# Side-chain substitutions in a minibinder against cytochrome c

A cysteine from the heme-attachment motif lies in the site studied here, on cytochrome c from Xanthocytophaga. Around it are a short stretch of helix and loops that mix charged, polar and hydrophobic side chains. The binder is a helical miniprotein of 70 residues. Every structure and outcome below is a computer prediction, and none is a measurement.

Target sequence: MKRLVLLLLSSCILFACHSTQDEKPIKQTSPQPAKQKAISPEAVMYKQGKKLFIKNCEACHSKTHEIIVGPGLKDVTKRQSREWIRRWIRNSWQMRTDGDEYGTKLFEEYNRLAMQSFPDLTDKDIDAILFYIEF

Starting binder: SFLEKAEKLYEKVKDDDDAREFVIGYRMYMQLLEIYEEGKNGIPPEELKIYLRNVKKYLERKLEEFKEAQ

A model of the two together, with the target as the first chain:
């Protein structure tokens, strides 16, 4: 009985309806990844990094080799690891006080002008800043 | 007049996160000015004048941007 009914419904052409059309949208469906490219991860990171750089860094640093007050930041990740840079941005005063060799050398090279620490910037924020600088 | 304008803006926005770039620049300028006037830290006066000029130029641009936002 039930199987017979199913077969008859199945032969109603609208298997198409079934099909499909509506089911498809959901089947794999969730291929939402296609969120249509609303925005690539790189574009998001660039915009965030630019905003953070302007807000926190631009008064004293350029993205080039030019010196405003502090060192130009072109190729900064070739001069120190990303991990060192993240610590320095958040805790530069403490790192100097603890005797960090590179940070002490940098402080002396740039006329003993102290860089402000930014303890509230996350690794994600700093990675975005670096992405913007490297771009 | 530059310093008067910059100080007026600073007092208005020193706790406003939306003006953080101006606040950072103003504090750096005042630190440099203090070093220049006191003669401490061994920085050659010629280099201090360059740094003061660079930061002043930055702050003047920001003062103008603040006026346009009003």
């Amino acid at each position: 009985m039930k199987r017979l009914v199913l077969l008859l419904l199945s032969s109603c052409i609208l298997f198409a309806c079934h099909s499909t059309q509506d089911e498809k949208p959901i089947k794999q469906t969730s291929p939402q990844p296609a969120k249509q490219k609303a925005i690539s991860p790189e574009a998001v990171m660039y915009k965030q990094g630019k905003k953070l750089f302007i807000k926190n860094c631009e008064a004293c640093h350029s993205k080039t080799h030019e010196i405003i007050v502090g060192p130009g930041l072109k190729d900064v990740t070739k001069r120190q690891s990303r991990e060192w840079i993240r610590r320095w941005i958040r805790n530069s005063w403490q790192m100097r006080t603890d005797g960090d060799e590179y940070g002490t050398k940098l402080f002396e090279e740039y006329n003993r002008l102290a860089m402000q620490s930014f303890p509230d910037l996350t690794d994600k924020d700093i990675d975005a800043i670096l992405f913007y600088i490297e771009f | 007049s530059f310093l008067e304008k910059a100080e007026k803006l600073y007092e208005k926005v020193k706790d406003d996160d939306d003006a953080r770039e101006f606040v950072i620049g103003y504090r750096m300028y005042m630190q440099l000015l203090e070093i220049y006037e006191e003669g401490k830290n061994g920085i050659p006066p010629e280099e201090l004048k360059i740094y003061l000029r660079n930061v002043k130029k930055y702050l003047e641009r920001k003062l103008e941007e603040f006026k346009e936002a009003q």

At the start, binder D17 and the second helix (R20, E21, I24) face target K55, N56 and F118. Binder M28, L32, I43 and Y51 cover a patch formed by target C60, V69, N111 and L113. On the third helix, binder N54 meets target I68, and binder Y58 lies against target E58 and A59.

Each candidate is made from the best design so far, called the current lead, and is compared with it.

## R20K

We need a binder at least as good as the current lead. Does R20K clear that bar?

Prediction: No, it falls short.

Binder R20, in the second helix, rests against target K55 and hydrogen-bonds to N56. Lysine keeps the charge but loses the broad guanidinium group, which may matter for that bond. The candidate has no reliable pose to check this against. The starting design remains the lead.

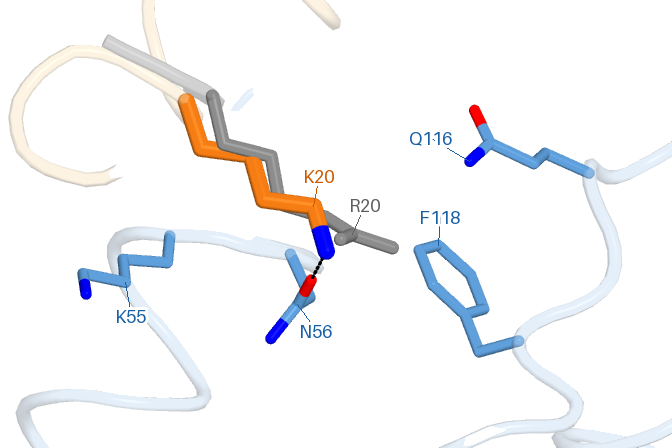
R20K near target K55, N56, Q116 and F118, with the old side chain in gray, the new one in orange and target residues in blue. Throughout, dashed lines are the polar contacts of just the one model drawn; some don't hold up in repeat predictions, and the text doesn't count them.

## E21V

Would E21V compromise the binder's hold on the target?

Prediction: Yes, it would likely weaken it.

Binder E21 also lies against target K55. Valine removes the negative charge and branches close to the backbone, where it could crowd the target helix. The model cannot place this complex with confidence, so the cause is uncertain. E21 stays.

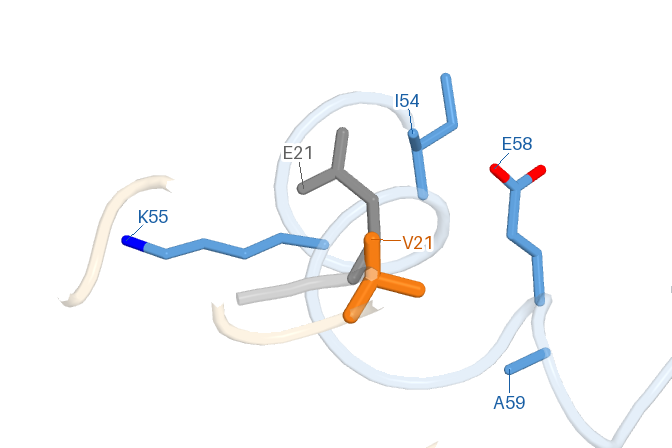
E21V with target I54, K55, E58 and A59.

## L63I

Does L63I make this a weaker binder?

Prediction: No, a stronger one, in fact.

Neither leucine nor isoleucine at this third-helix position keeps a steady contact with the target, so the contacts do not explain the gain. A change in the binder's own packing is one possibility. L63I is carried forward.

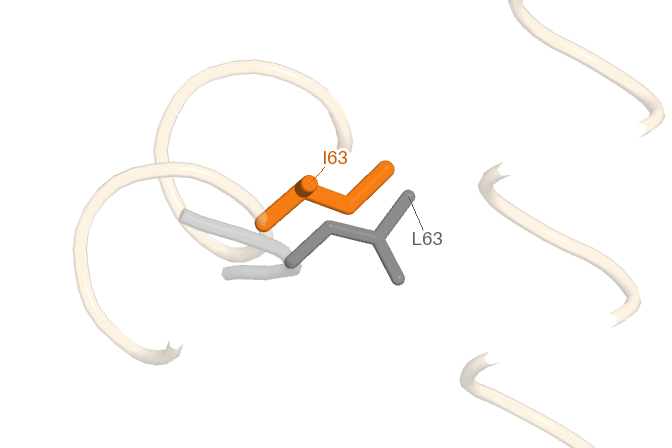
L63I, with no target residue close enough to be drawn.

## R20K and Y58P

Is R20K with Y58P a good idea or a bad idea for binding?

Prediction: A bad idea, as binding drops sharply.

In the lead, binder R20 bonds to target N56 while holding its positive charge near K55, and binder Y58 covers target E58 and A59. The candidate has no dependable pose. Proline removes the ring and tends to break a helix, but R20K has already done poorly alone, so the blame cannot be divided. Neither is kept.

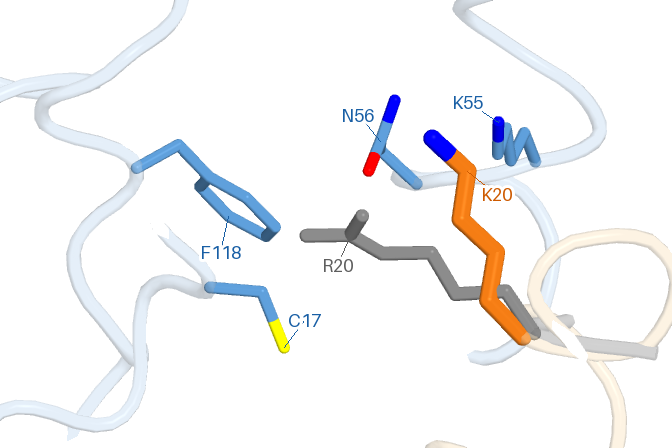
R20K in the candidate laid onto the earlier design's pose, with target K55, N56 and F118.

## R20Q and E21K

True or false: R20Q with E21K would cost the binder some of its binding.

Prediction: True, and the loss is large.

Glutamine takes away the positive charge at binder position 20, but lysine adds one at 21, where glutamate lies against target I54 and K55. Repulsion from K55 is plausible, though paired substitutions and an uncertain pose leave it unproven. The lead is unchanged.

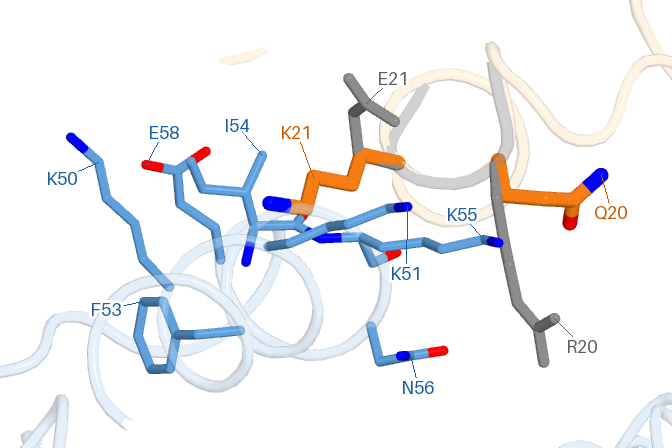
R20Q and E21K in the candidate laid onto the earlier design's pose, with target residues including I54, K55, N56 and E58.

## E21G

Does E21G at least match the current lead?

Prediction: Yes, and it surpasses it by a wide margin.

Binder E21 touches target I54 and K55, whereas G21 forms a backbone-to-backbone hydrogen bond with K55. Elsewhere, binder R61 gains a salt bridge to target E58. Glycine usually costs a helix some stability, but here the absence of a side chain probably lets the two proteins sit closer. E21G joins L63I in the lead.

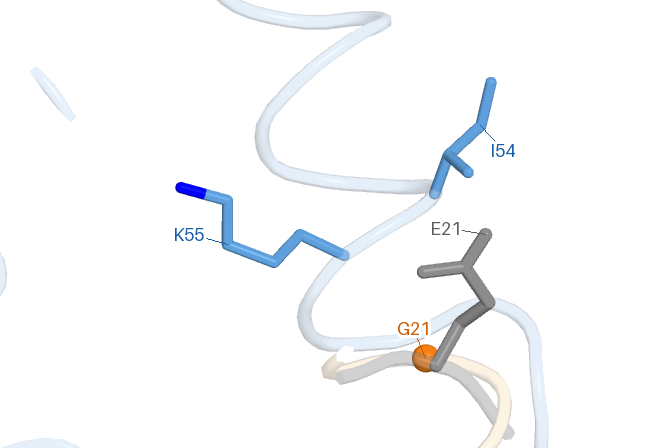
E21G with target I54 and K55.

## G21V

Is G21V likely to loosen the binder's grip?

Prediction: Yes, severely.

Valine puts a branched side chain where binder G21 meets the backbone of target K55, and no trustworthy pose emerges. Valine has now fared worse than both glutamate and glycine, which suggests little room near the backbone here. G21 stays.

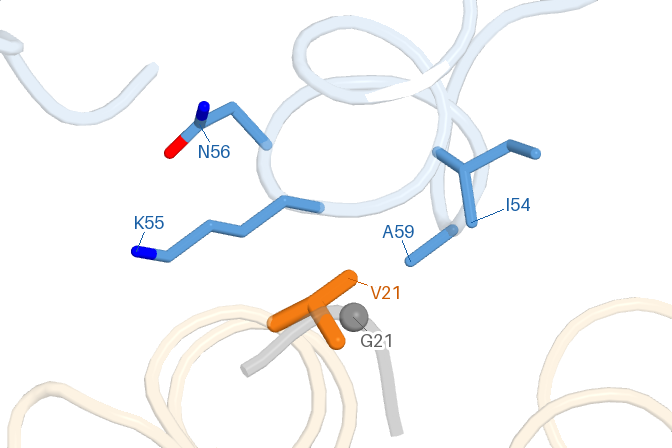
G21V with target I54, K55, N56 and A59.

## R20K with glycine at 21

Does R20K weaken the binder in this setting?

Prediction: No, the two are about equivalent.

Binder K20 keeps the hydrogen bond to target N56, while arginine's packing and close like-charge approach to K55 both disappear. These changes may offset each other. The same substitution hurts the starting design, so its effect evidently depends on the rest of the binder. The lead keeps R20.

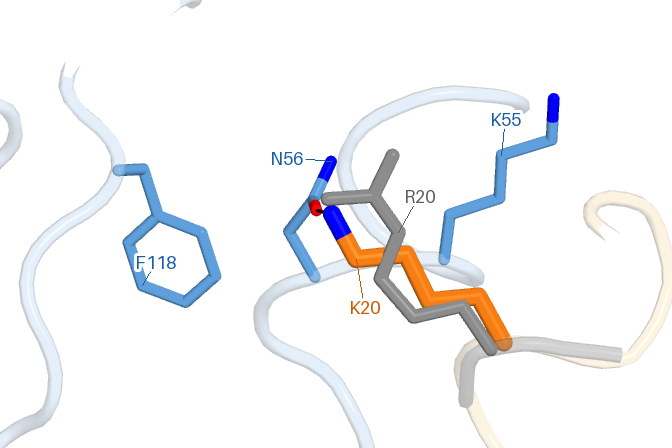
R20K with target K55, N56 and F118.

## Y58R

Would Y58R be a good move or a bad one?

Prediction: A bad one, with a steep fall in binding.

Arginine might seem a natural partner for target E58, but binder R58 bonds to its backbone and forms no salt bridge. It touches target A59 and I68, while the tyrosine's packing on E58 is gone. Binder R61 also loses its salt bridge to E58, and binder I43 leaves target L113. The flat ring seems to seat the helix better than a flexible, charged chain. Y58 stays.

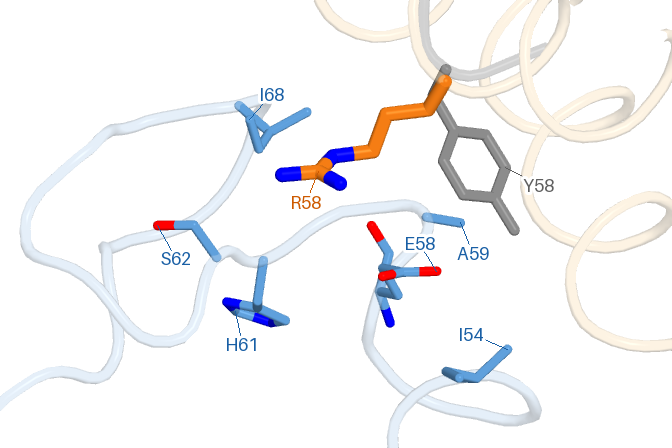
Y58R with target residues including E58, A59 and I68.

## R20N and E38K

True or false: R20N with E38K would give up some binding.

Prediction: False, the candidate gains binding.

Binder N20 trades arginine's bond to target N56 and its packing on K55 for a hydrogen bond to the K55 backbone. A short, neutral amide also avoids setting two positive charges side by side. Binder position 38, in the second helix, has no steady target contact before or after. This comparison alone cannot apportion the credit, and both substitutions are carried forward.

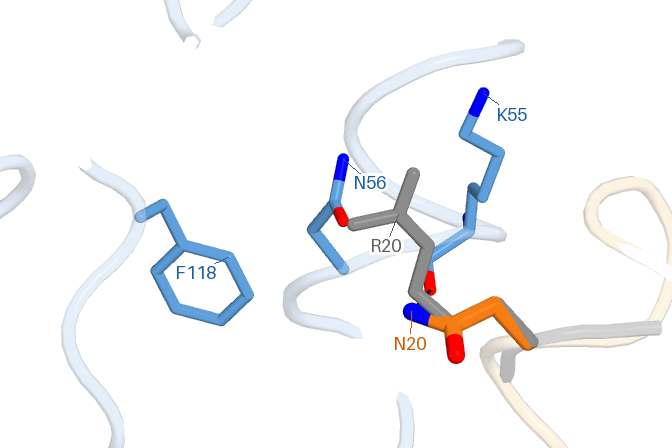
R20N with target K55, N56 and F118.

## N20R

Does N20R meet the standard of the current lead?

Prediction: No, it falls below it.

Arginine at binder position 20 regains the bond to target N56 and the packing on K55, but brings back the like-charge pairing. The bond to the K55 backbone goes, as does binder I24's contact with target F118. Because K38 is still present, this reversal shows that asparagine itself contributes to the predicted gain. N20 stays.

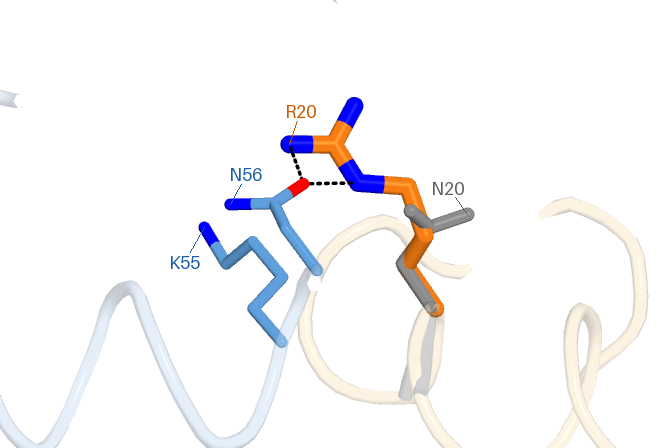
N20R with target K55 and N56.

## D17E

Would D17E compromise the hold on the target?

Prediction: Unlikely, as the hold probably stays about the same.

From its loop, binder D17 lies against target K55 and forms a salt bridge with it. The longer glutamate only grazes K55. That suggests this particular bridge is not essential, although both residues keep a negative charge nearby. The lead retains D17.

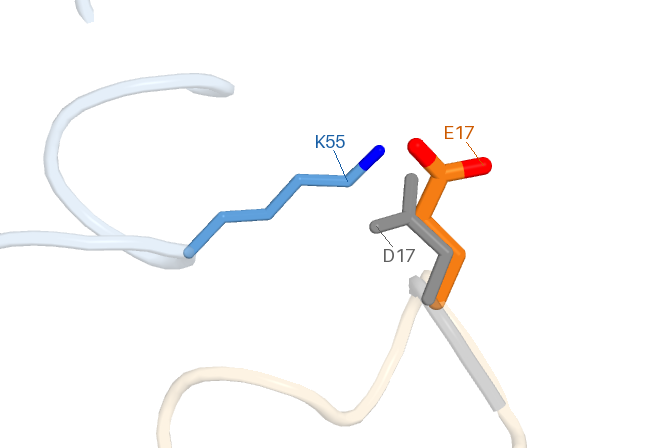
D17E with target K55.

## Y51Q

Might Y51Q leave us with a weaker binder?

Prediction: Yes, a much weaker one.

Binder Y51, in the third helix, spreads its ring over target V69, N111 and L113 and hydrogen-bonds to N111. Glutamine preserves a bond to N111 but none of the packing. Covering the hydrophobic patch therefore appears to be a major part of the tyrosine's job. Y51 stays.

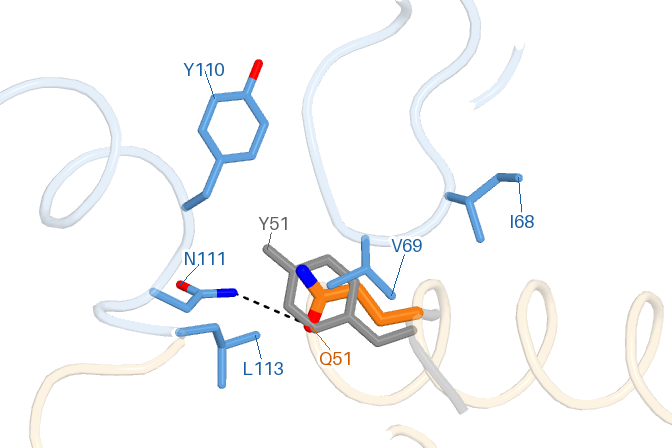
Y51Q with target I68, V69, Y110, N111 and L113.

## G21D and R61H

Are G21D and R61H together good or bad for binding?

Prediction: Bad, and by a large margin.

Binder D21 touches target K55 but lacks glycine's backbone bond, and binder H61 gives up the salt bridge to target E58. Binder N20 picks up a bond to target N56. Farther off, binder I43 and Y51 both lose target L113, and binder E47 loses its bond to target N111. Such scattered changes suggest that the whole binder shifts. Either substitution could be responsible, and neither is kept.

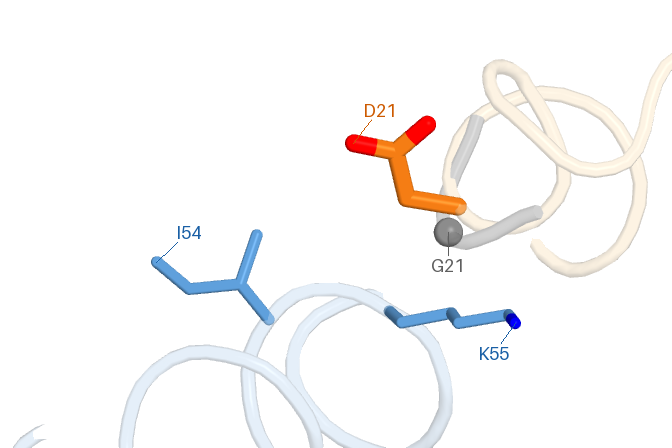
G21D with target I54 and K55.

## Y58V

True or false: Y58V would cost the binder some affinity.

Prediction: True, affinity is lost.

Binder V58 touches target I68 in place of the tyrosine's partners, E58 and A59. Binder K62 comes to rest against E58, apparently without making up the difference. Hydrophobic character alone does not seem enough at a position where the ring supplies breadth and reach. The lead is unchanged.

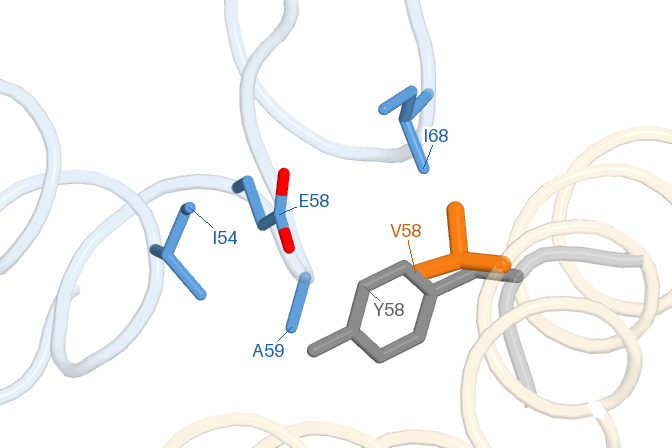
Y58V with target I54, E58, A59 and I68.

## Y51M and Y58N

Does Y51M with Y58N do at least as well as the current lead?

Prediction: No, it comes up short.

Binder M51 still covers target V69 and L113 but loses N111. Binder N58 swaps the ring's packing for a bond to the backbone of target E58. Binder I24 gains contact with target A59, while binder N54 loses its bond to the backbone of target I68. The decline is smaller than with Y51Q, which fits methionine keeping the hydrophobic contacts, though the pair does not isolate that effect. Both tyrosines stay.

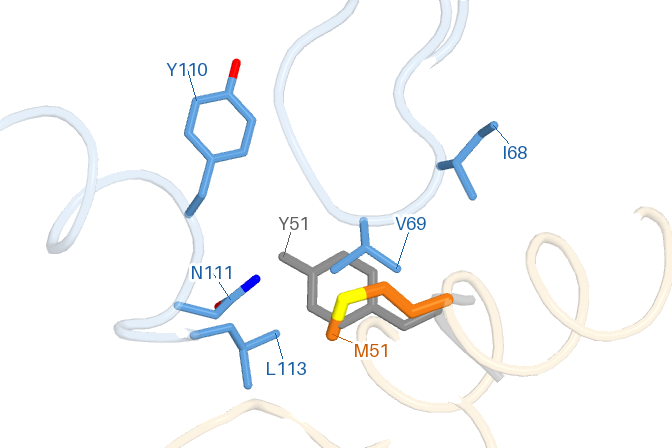
Y51M with target I68, V69, Y110, N111 and L113.

## I24A and Y51F

Would I24A with Y51F undermine the binder's hold?

Prediction: Yes, very substantially.

Alanine removes most of the side chain that binder I24 sets against target N56 and F118. Phenylalanine keeps the ring at binder position 51 but lacks the hydroxyl that bonds to target N111. No convincing pose is found, and the two effects cannot be separated. Neither substitution is kept.

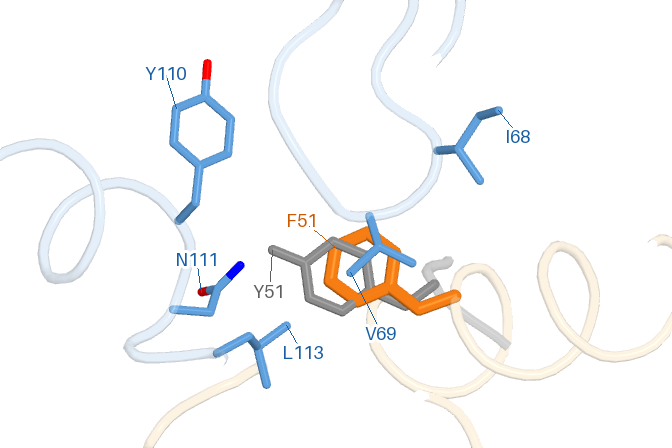
Y51F with target I68, V69, Y110, N111 and L113.

## The final design

The best design overall carries R20N, E21G, E38K and L63I. It is predicted to bind far better than the start, and its interface is modelled with confidence.

Final binder: SFLEKAEKLYEKVKDDDDANGFVIGYRMYMQLLEIYEKGKNGIPPEELKIYLRNVKKYLERKIEEFKEAQ

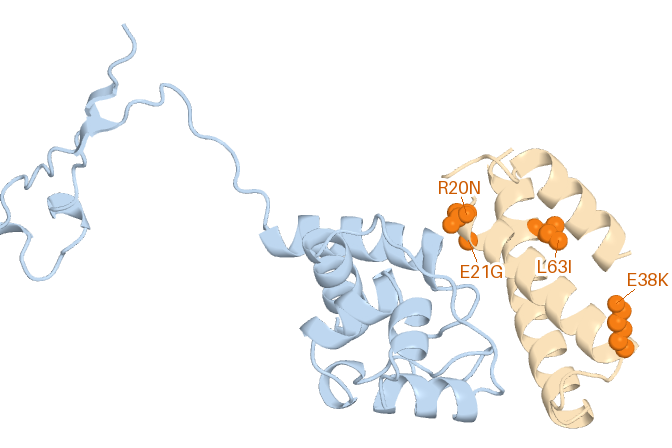
The final complex, with the target in pale blue, the binder in pale orange and the side chains that differ from the start as orange spheres.

## What this target wants from a binder

Around target K55, the predictions favor a close approach to the backbone. Glycine at binder position 21 gives the clearest gain, and neutral asparagine at 20 is preferred to arginine. Aspartate and glutamate do about equally well at 17.

Over target V69, N111 and L113, they favor tyrosine at binder position 51, which combines hydrophobic packing with a hydrogen bond. Binder M28, L32 and I43 add nonpolar contacts, E47 bonds to target N111, and N54 bonds to the backbone of target I67 and I68, although none of these five is varied. Binder I24 covers target N56 and F118 and is changed only as part of a pair.

At target E58 and A59, they favor the tyrosine ring at binder position 58, with R61 and K62 supplying salt bridges to E58. Binder I63 helps for reasons the contacts do not reveal, and the separate value of K38 is unknown.

The predictions argue against adding a side chain at binder position 21, especially valine, against replacing Y51 with a polar residue that leaves the hydrophobic patch uncovered, and against trading the ring of Y58 for either a charged or a small side chain.